A nanobody on a DeoR family regulator from Haloarcula: the binding site, one swap at a time

The target, a DeoR family transcriptional regulator from Haloarcula (possibly one domain of it): MTKWTSRDKIWNTALKKTDEIRPEAFAHAIGVSERTARDCLETMHESGVLSKQGGKGREPAVYSSLVDHPEAAE
The starting binder, a nanobody: QVQLQESGGGLVQAGGSLRLSCAASGSSISDYNAGWYRQAPGKEREFVATIISGGRTNYADSVKGRFTISRDNAKNTVYLQMNSLKPEDTAVYYCAVWDASLYLLGRLQKYWGQGTQVTVSS

Predicted starting complex, target first:
């Protein structure tokens, strides 16, 4: 049983990621559609929580988290 | 260089309201993006709300319509107004600010507060 919508799952998973976020692989790994992941990651970039490289012309978009959360309680 | 202190947490009955404050000292945060995050014991941390320096906001679906993030640059403070609180909102709430304008040059300034406890009783 999950407490997150697909959007919240994308946001929370992407924010914790320590390496590059490639939309196709990211969507597959967490079980969401590529379209939903691409739209949500772009919204996250516009919201200042991800950096973005590429995404122009033939260059695919790649994101990285800008905001590291504190680790969960030990 | 920036220190953040959250306040305004506490115990509140379900359906109630609280206003969290995140006061910054050391430097102005008016050009920083800001956000609130929360973590309950034994659970993953989760995103709550963000506000960019230009004022655009975004909210987690779990809080949309109930929570409002805002900022008062004159007081160097970020706020989270929490209405219609539910037991599921019980968590430690953290504020963060970050400036990524020079990120591609290897410069990222980000700061976190120590957190404030919010407990919502049924």
């Amino acid at each position: 049983m999950t407490k997150w919508t697909s959007r919240d799952k994308i946001w929370n998973t992407a924010l914790k990621k320590t390496d590059e976020i490639r939309p196709e692989a990211f969507a597959h790994a967490i079980g969401v559609s590529e379209r939903t992941a691409r739209d949500c990651l772009e919204t996250m970039h516009e919201s200042g929580v991800l950096s973005k490289q590429g995404g122009k012309g033939r260059e695919p978009a790649v994101y990285s988290s800008l905001v590291d959360h504190p680790e969960a309680a030990e | 260089q920036v220190q953040l202190q959250e306040s305004g947490g506490g115990l509140v009955q379900a359906g109630g309201s609280l206003r969290l404050s995140c006061a910054a000292s050391g430097s102005s945060i008016s050009d920083y993006n800001a956000g609130w995050y929360r973590q309950a014991p034994g659970k993953e941390r989760e995103f709550v709300a963000t506000i960019i320096s230009g004022g655009r906001t975004n909210y987690a679906d779990s809080v949309k319509g109930r929570f409002t993030i805002s900022r008062d640059n004159a007081k160097n403070t970020v706020y989270l107004q929490m209405n219609s609180l539910k037991p599921e909102d019980t968590a430690v709430y953290y504020c963060a600010v970050w400036d990524a304008s020079l990120y591609l040059l290897g410069r990222l300034q980000k700061y976190w507060g120590q957190g404030t406890q919010v407990t919502v009783s049924s």

Let's begin with the site. DeoR family proteins are transcription regulators that bind DNA. Here the nanobody sat against a helix carrying the target's Arg7, Asp8, Trp11, Asn12, Leu15 and Lys16, a second helix carrying Thr43, Glu46 and Ser47, and the loops around Gly48 and Val49 and from Leu66 to Asp68. So the surface offered charge on one side and a small greasy patch on the other. Everything here, structures and outcomes alike, was computed by a prediction model, and none of it has been tested at the bench.

In the starting design, the binder's Asn58 hydrogen-bonded to the target's Arg7 and Ser47 and lay on Trp11. Asp61 formed a salt bridge with Arg7, and Arg56 formed one with Glu46. In CDR3, Trp98 touched Gly48, Val49 and Val67, while Lys110 paired with Asp68. Numbers run sequentially along each chain, not by an antibody scheme.

1. Round 1 tried I52T + L108R, in CDR2 and CDR3. The pair was predicted to bind more tightly, so both swaps entered the working design. Ile52 had rested on the target's Ser47, and Thr52 still did. Leu108 had rested on Leu66, and so did Arg108. The contact partners therefore don't explain the gain. One possibility is that the polar Thr suited its polar neighbor Ser47 better, but the two swaps came together and neither can claim the credit.

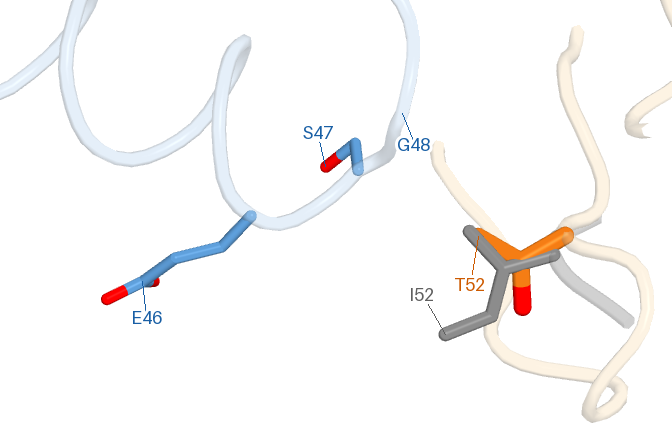
Close-up of I52T, old side chain in gray and new one in orange, with the target's Glu46, Ser47 and Gly48 in blue. Each close-up shows one of several predicted models, with close polar atoms joined by dashes; the text follows the consensus of the predictions, so the two can differ.

2. Round 2 tried Y59L + R108T on that design. Predicted binding was about level, and the working design stayed as it was. At 59, the contact with the target's Arg7 was a hydrogen bond from the binder's own backbone, and it survived the change from Tyr to Leu. That probably explains why losing the aromatic ring cost so little. At 108, the shorter Thr almost lost touch with Leu66, while the neighboring Ala100 now met that residue.

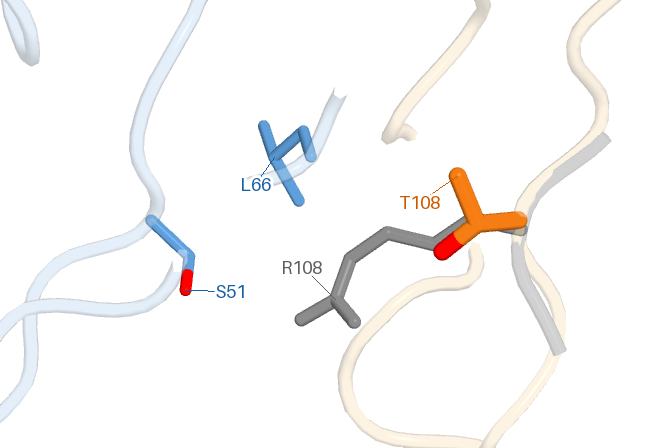
Close-up of R108T, with the target's Ser51 and Leu66.

3. Round 3 tried T50S + N58D, both in CDR2. The result was a predicted tie, and neither swap was kept. Asp58 held its hydrogen bond to Ser47 and its place on Trp11, and it added a salt bridge with the target's Arg7. Ser50, one methyl group smaller than Thr, had only faint contact with Val49, where Thr50 had packed. A gain at one position may have been cancelled by a loss at the other, though this round alone could not show it.

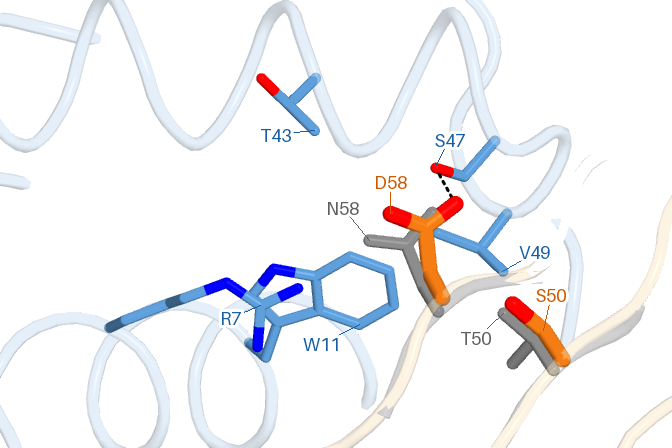
Close-up of N58D and T50S, with the target's Arg7, Trp11, Thr43, Ser47 and Val49.

4. Round 4 tried N58P. This variant was predicted to bind more weakly, and it was set aside. Asn58 had hydrogen-bonded to Arg7 and Ser47 through its side chain. Pro58 kept only the contact with Trp11, and the neighboring backbone hydrogen bond from Tyr59 to Arg7 disappeared too. The likely reason is simple: proline's side chain has no polar group to replace what asparagine offered.

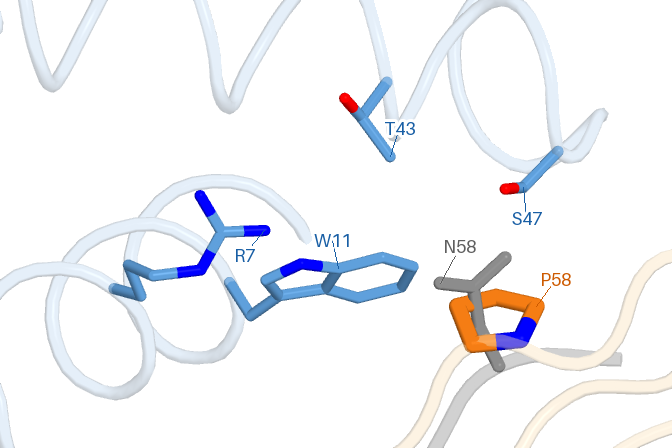
Close-up of N58P, with the target's Arg7, Trp11, Thr43 and Ser47.

5. Round 5 tried N58D, this time alone. It was predicted to bind more tightly and joined the working design. As in round 3, Asp58 made a salt bridge with the target's Arg7 while keeping Trp11 and Ser47. A negative charge facing a positive one is the natural explanation. The comparison with round 3 is useful as well: the two variants differed only by T50S, so that swap appears to have cost what N58D gained.

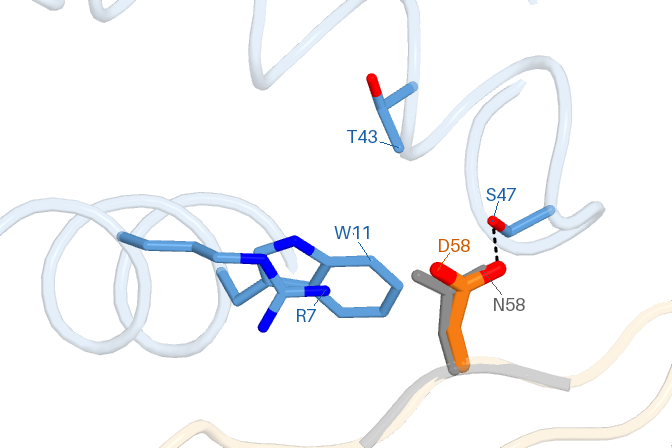
Close-up of N58D, with the target's Arg7, Trp11, Thr43 and Ser47.

6. Round 6 tried N33L, in CDR1. Predicted binding became far weaker, and the swap was dropped. The side chain of Asn33 had hydrogen-bonded to the backbone of the target's Gly48. With Leu there, the model could not settle on a believable complex, so there are no new contacts to read. Leucine cannot make that hydrogen bond, which probably contributed to the collapse.

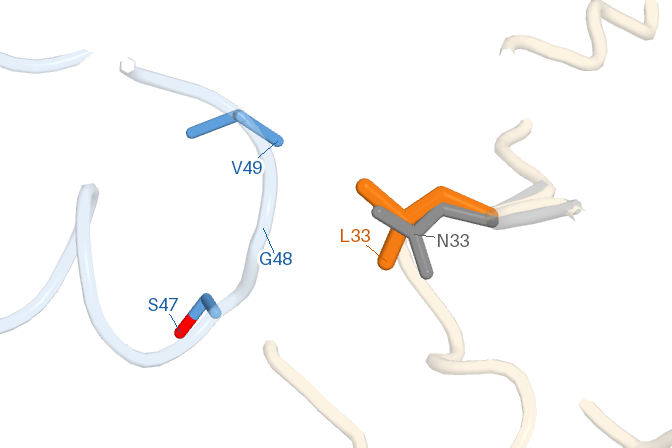
Close-up of N33L, the variant laid onto the earlier design's pose, with the target's Ser47, Gly48 and Val49.

7. Round 7 tried T52L + D58N. The pair was predicted to bind far more weakly, and the working design did not change. Again no trustworthy complex emerged. Asn58, though, was simply a return to the residue held before round 5, in a design that had been modelled well. The collapse therefore points to Leu52. Why is harder to say: Ile, just as greasy and just as large, had been accepted there at the start, and the contacts offer no answer.

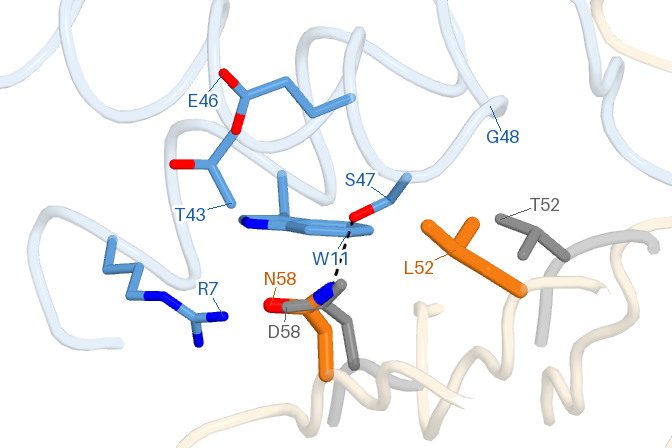
Close-up of D58N and T52L, with the target's Arg7, Trp11, Thr43, Glu46, Ser47 and Gly48.

8. Round 8 tried K110L, in CDR3. The variant was predicted to bind more tightly, and Leu110 was carried forward. Lys110 had formed a salt bridge with the target's Asp68. Leu110 gave that up and rested on Val67 instead. A greasy side chain against a greasy neighbor is a plausible reason for the gain, even at the price of a charge pair.

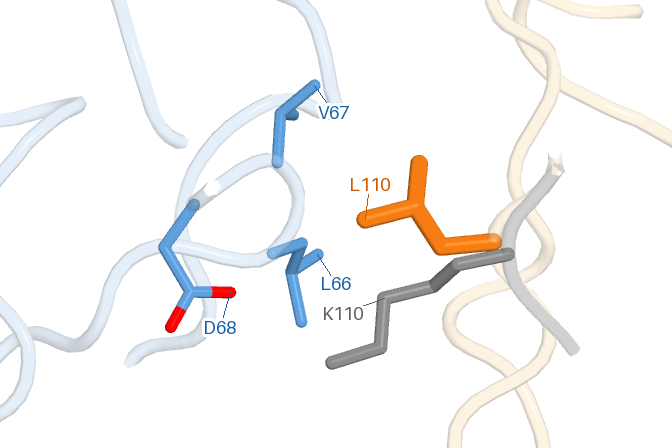
Close-up of K110L, with the target's Leu66, Val67 and Asp68.

9. Round 9 tried R108E + L110F. Together they were predicted to bind more weakly, and neither was kept. In the working design, Arg108 now formed a salt bridge with the target's Asp68. Glu108 had no lasting contact, as one would expect when a negative side chain replaces a positive one near an aspartate. Phe110 actually touched more, reaching both Leu66 and Val67. The charge reversal is the likelier culprit, but the pair was never split.

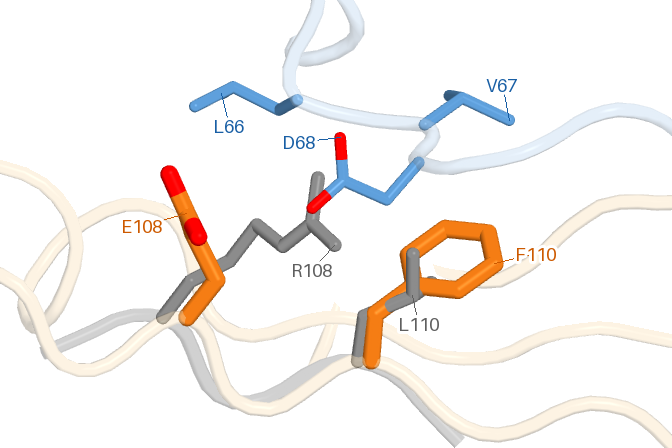
Close-up of L110F and R108E, with the target's Leu66, Val67 and Asp68.

10. Round 10 tried L110M. It was predicted to bind more weakly, and Leu110 stayed. Met110 rested on Val67 just as Leu110 had, so the swapped position itself explains nothing. The differences lay nearby: the binder's Thr50 lost its contact with Val49, and Trp98 lost its contact with Leu66. Whether those shifts caused the drop is uncertain.

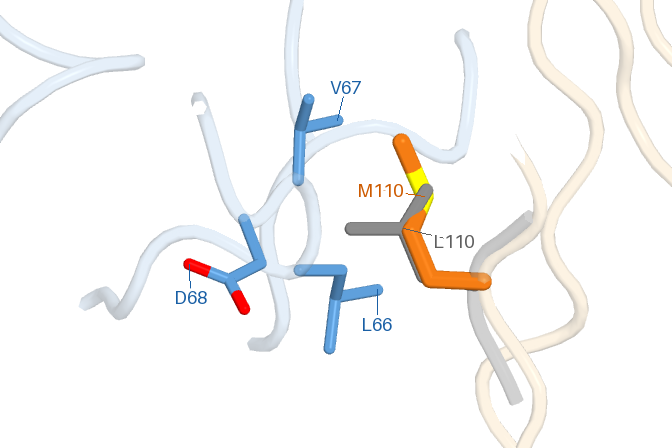
Close-up of L110M, with the target's Leu66, Val67 and Asp68.

11. Round 11 tried D58E + L104P. Predicted binding was essentially unchanged, and the working design stood. Glu58 kept the salt bridge with the target's Arg7 and the contact with Trp11. It lost the hydrogen bond to Ser47 but met Thr43. Keeping the negative charge probably mattered most here. Residue 104 had only grazed the target's Gln53, as Leu and as Pro alike.

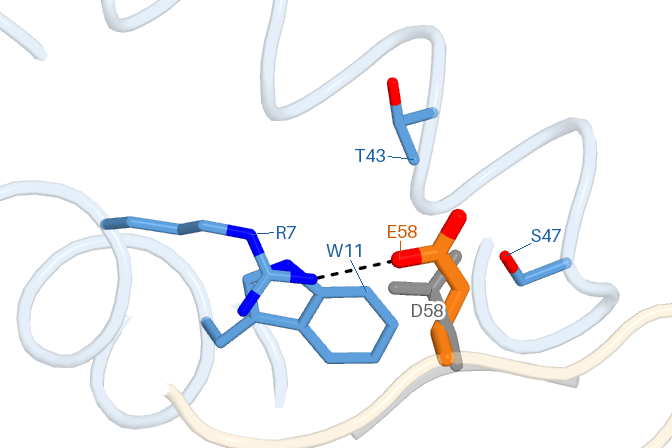
Close-up of D58E, with the target's Arg7, Trp11, Thr43 and Ser47.

12. Round 12 tried T52S + L104D. Once more the prediction was level, and nothing was carried forward. Ser52, smaller than Thr, made only slight contact with the target's Ser47, though the binder's Arg56 moved onto that residue. Asp104 had no firm contact, and Leu104 had offered little to lose. The model also dropped the salt bridge between Asp58 and Arg7, yet predicted binding held, and the contacts don't say why.

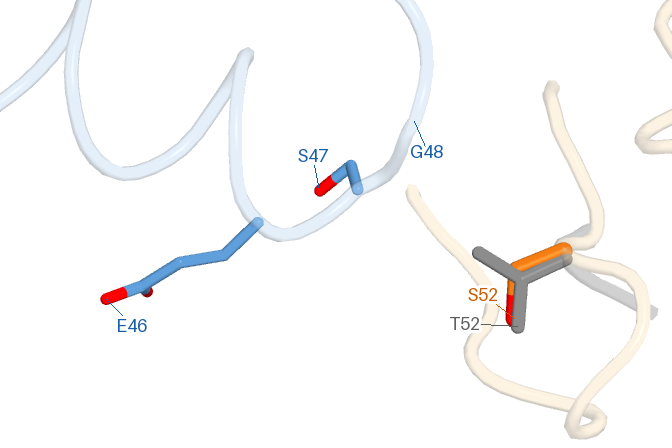
Close-up of T52S, with the target's Glu46, Ser47 and Gly48.

13. Round 13 tried W98I + R108I, both in CDR3. The double swap was predicted to bind more weakly and was rejected. Trp98 had hydrogen-bonded to the backbone of the target's Gly48 and covered Val49, Leu66 and Val67. Ile98 kept only Leu66. Arg108 had paired with Asp68, while Ile108, having no charge, could only rest on Leu66. Either loss might account for the result, and this round cannot separate them.

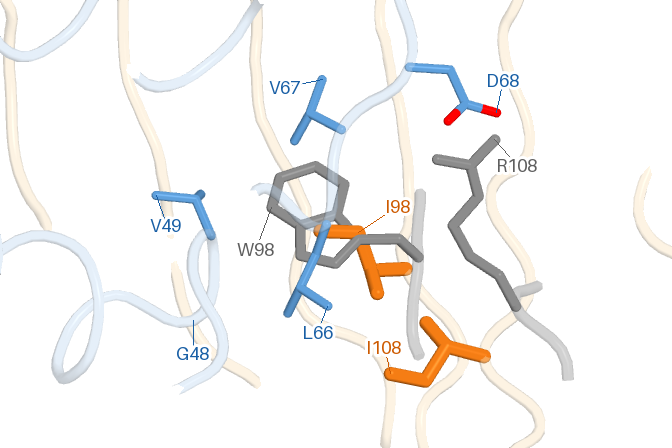
Close-up of W98I and R108I, with the target's Gly48, Val49, Leu66, Val67 and Asp68.

14. Round 14 tried L110N. It came out about even in predicted binding, so Leu110 remained. Asn110 still touched Val67 and gained side-chain hydrogen bonds to the backbone of Leu66 and Asp68. Elsewhere, the binder's Tyr37 moved from Val67 to His69, and Trp98 lost its packing on Gly48. New polar contacts may have balanced the loss of a greasy side chain.

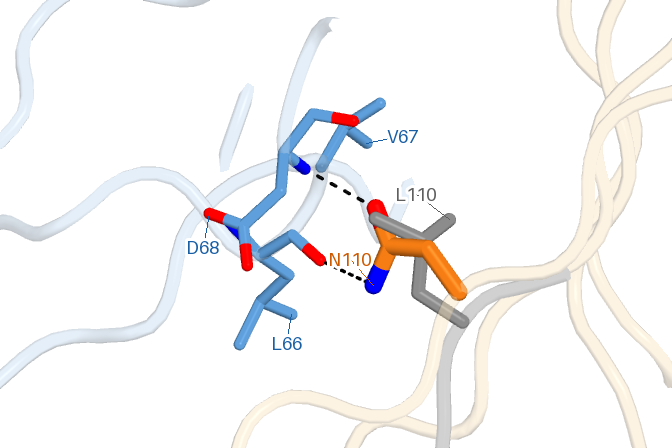
Close-up of L110N, with the target's Leu66, Val67 and Asp68.

15. Round 15 tried Y59W + W98I. The pair was predicted to bind more tightly, and both swaps entered the working design. Trp59 kept the backbone hydrogen bond to the target's Arg7. Ile98 again gave up Gly48, Val49 and Val67 and held only Leu66, yet this time the outcome was favorable. Here Arg108 was still present, and it now packed on Leu66 too. So W98I need not be harmful in itself, but the contacts don't reveal which swap brought the gain.

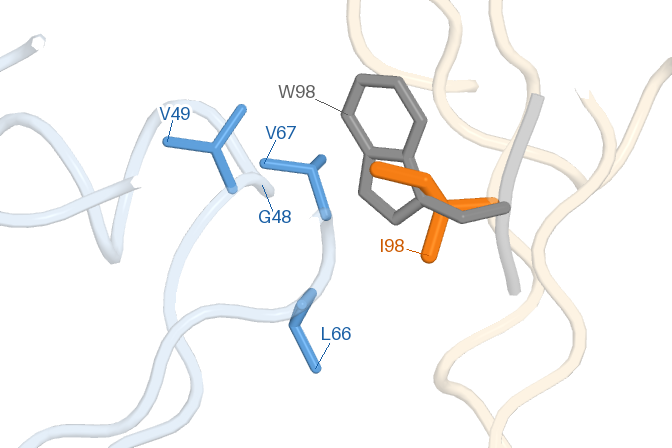
Close-up of W98I, with the target's Gly48, Val49, Leu66 and Val67.

16. Round 16 tried D58L. Predicted binding fell far below that of the working design, which kept Asp58. Asp58 had given a salt bridge with Arg7, a hydrogen bond to Ser47 and contact with Trp11. With Leu58, no convincing complex could be modelled. An uncharged, nonpolar side chain can supply neither the salt bridge nor the hydrogen bond, and that is the probable reason.

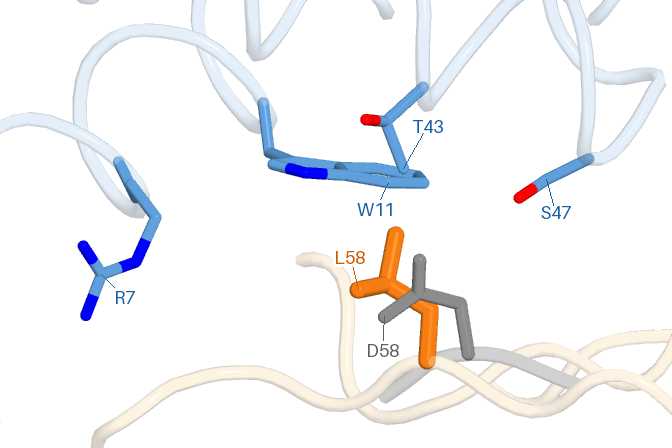
Close-up of D58L, with the target's Arg7, Trp11, Thr43 and Ser47.

17. Round 17 tried L110M again, now on the design carrying Trp59 and Ile98. This time it was predicted to bind about equally well, and Leu110 was retained. Met110 touched Val67 and Asp68, exactly as Leu110 did. Similar size and greasiness fit a tie, and the weaker result in round 10 suggests that the surroundings influence how well Met is tolerated.

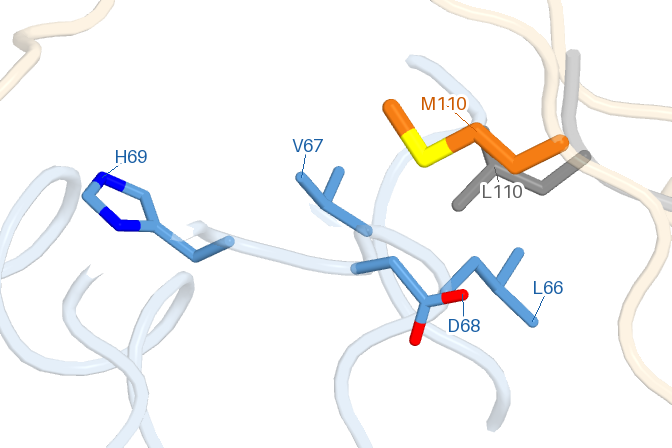
Close-up of L110M, with the target's Leu66, Val67, Asp68 and His69.

That makes the round 15 design the best overall. It carries I52T, N58D, Y59W, W98I, L108R and K110L, and it was predicted to bind far more tightly than the starting nanobody, in a confidently modelled complex.

The final binder: QVQLQESGGGLVQAGGSLRLSCAASGSSISDYNAGWYRQAPGKEREFVATITSGGRTDWADSVKGRFTISRDNAKNTVYLQMNSLKPEDTAVYYCAVIDASLYLLGRRQLYWGQGTQVTVSS

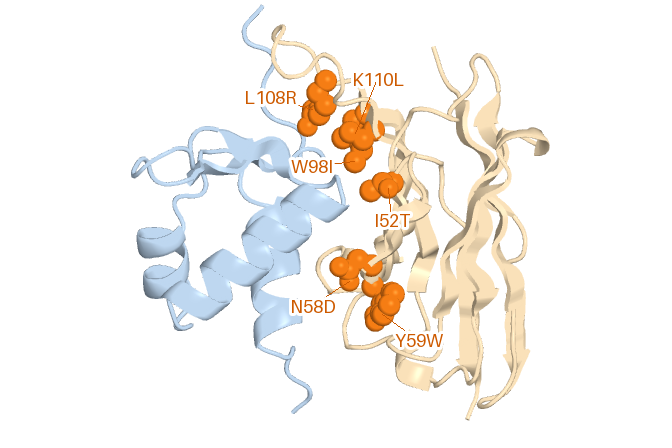
The whole final complex, target in pale blue and binder in pale orange, with the side chains that differ from the start shown as orange spheres.

So what does this target want from a binder, as far as the predictions go? Above all, they favor a negative side chain at 58, facing the target's Arg7. Asp beat Asn when tested alone, and Glu held level in a paired swap. Pro was weaker and Leu far weaker, so avoid side chains that cannot answer Arg7 and Ser47 with polar contacts.

They also favor keeping Asn33, which reaches the backbone of Gly48; Leu there was ruinous. At 52, beside Ser47, a small polar residue looks safe: Thr was carried forward, and Ser came out level alongside another swap. Leu should be avoided, even though Ile was tolerated at the start. At 50, Thr looks better than Ser.

Against the Leu66 to Asp68 loop, Leu110 is a sound choice. It beat Lys, while Asn tied with it and Met gave mixed results. Arg108 is worth keeping near Asp68 and Leu66. Thr matched it in one pair, whereas Glu and Ile appeared only in weaker pairs, so the case against them is suggestive. Position 98 accepted Ile in the best design, but only alongside Y59W. At 59 the contact comes from the backbone, which leaves some freedom in the side chain.

Finally, the best model also relies on Phe47 against Trp11 and Leu15, Asp61 with Arg7, Glu44 with Lys16, and Arg56 with Glu46. None of these was ever swapped, so their importance is inferred from contacts alone. Leaving them in place is the cautious choice.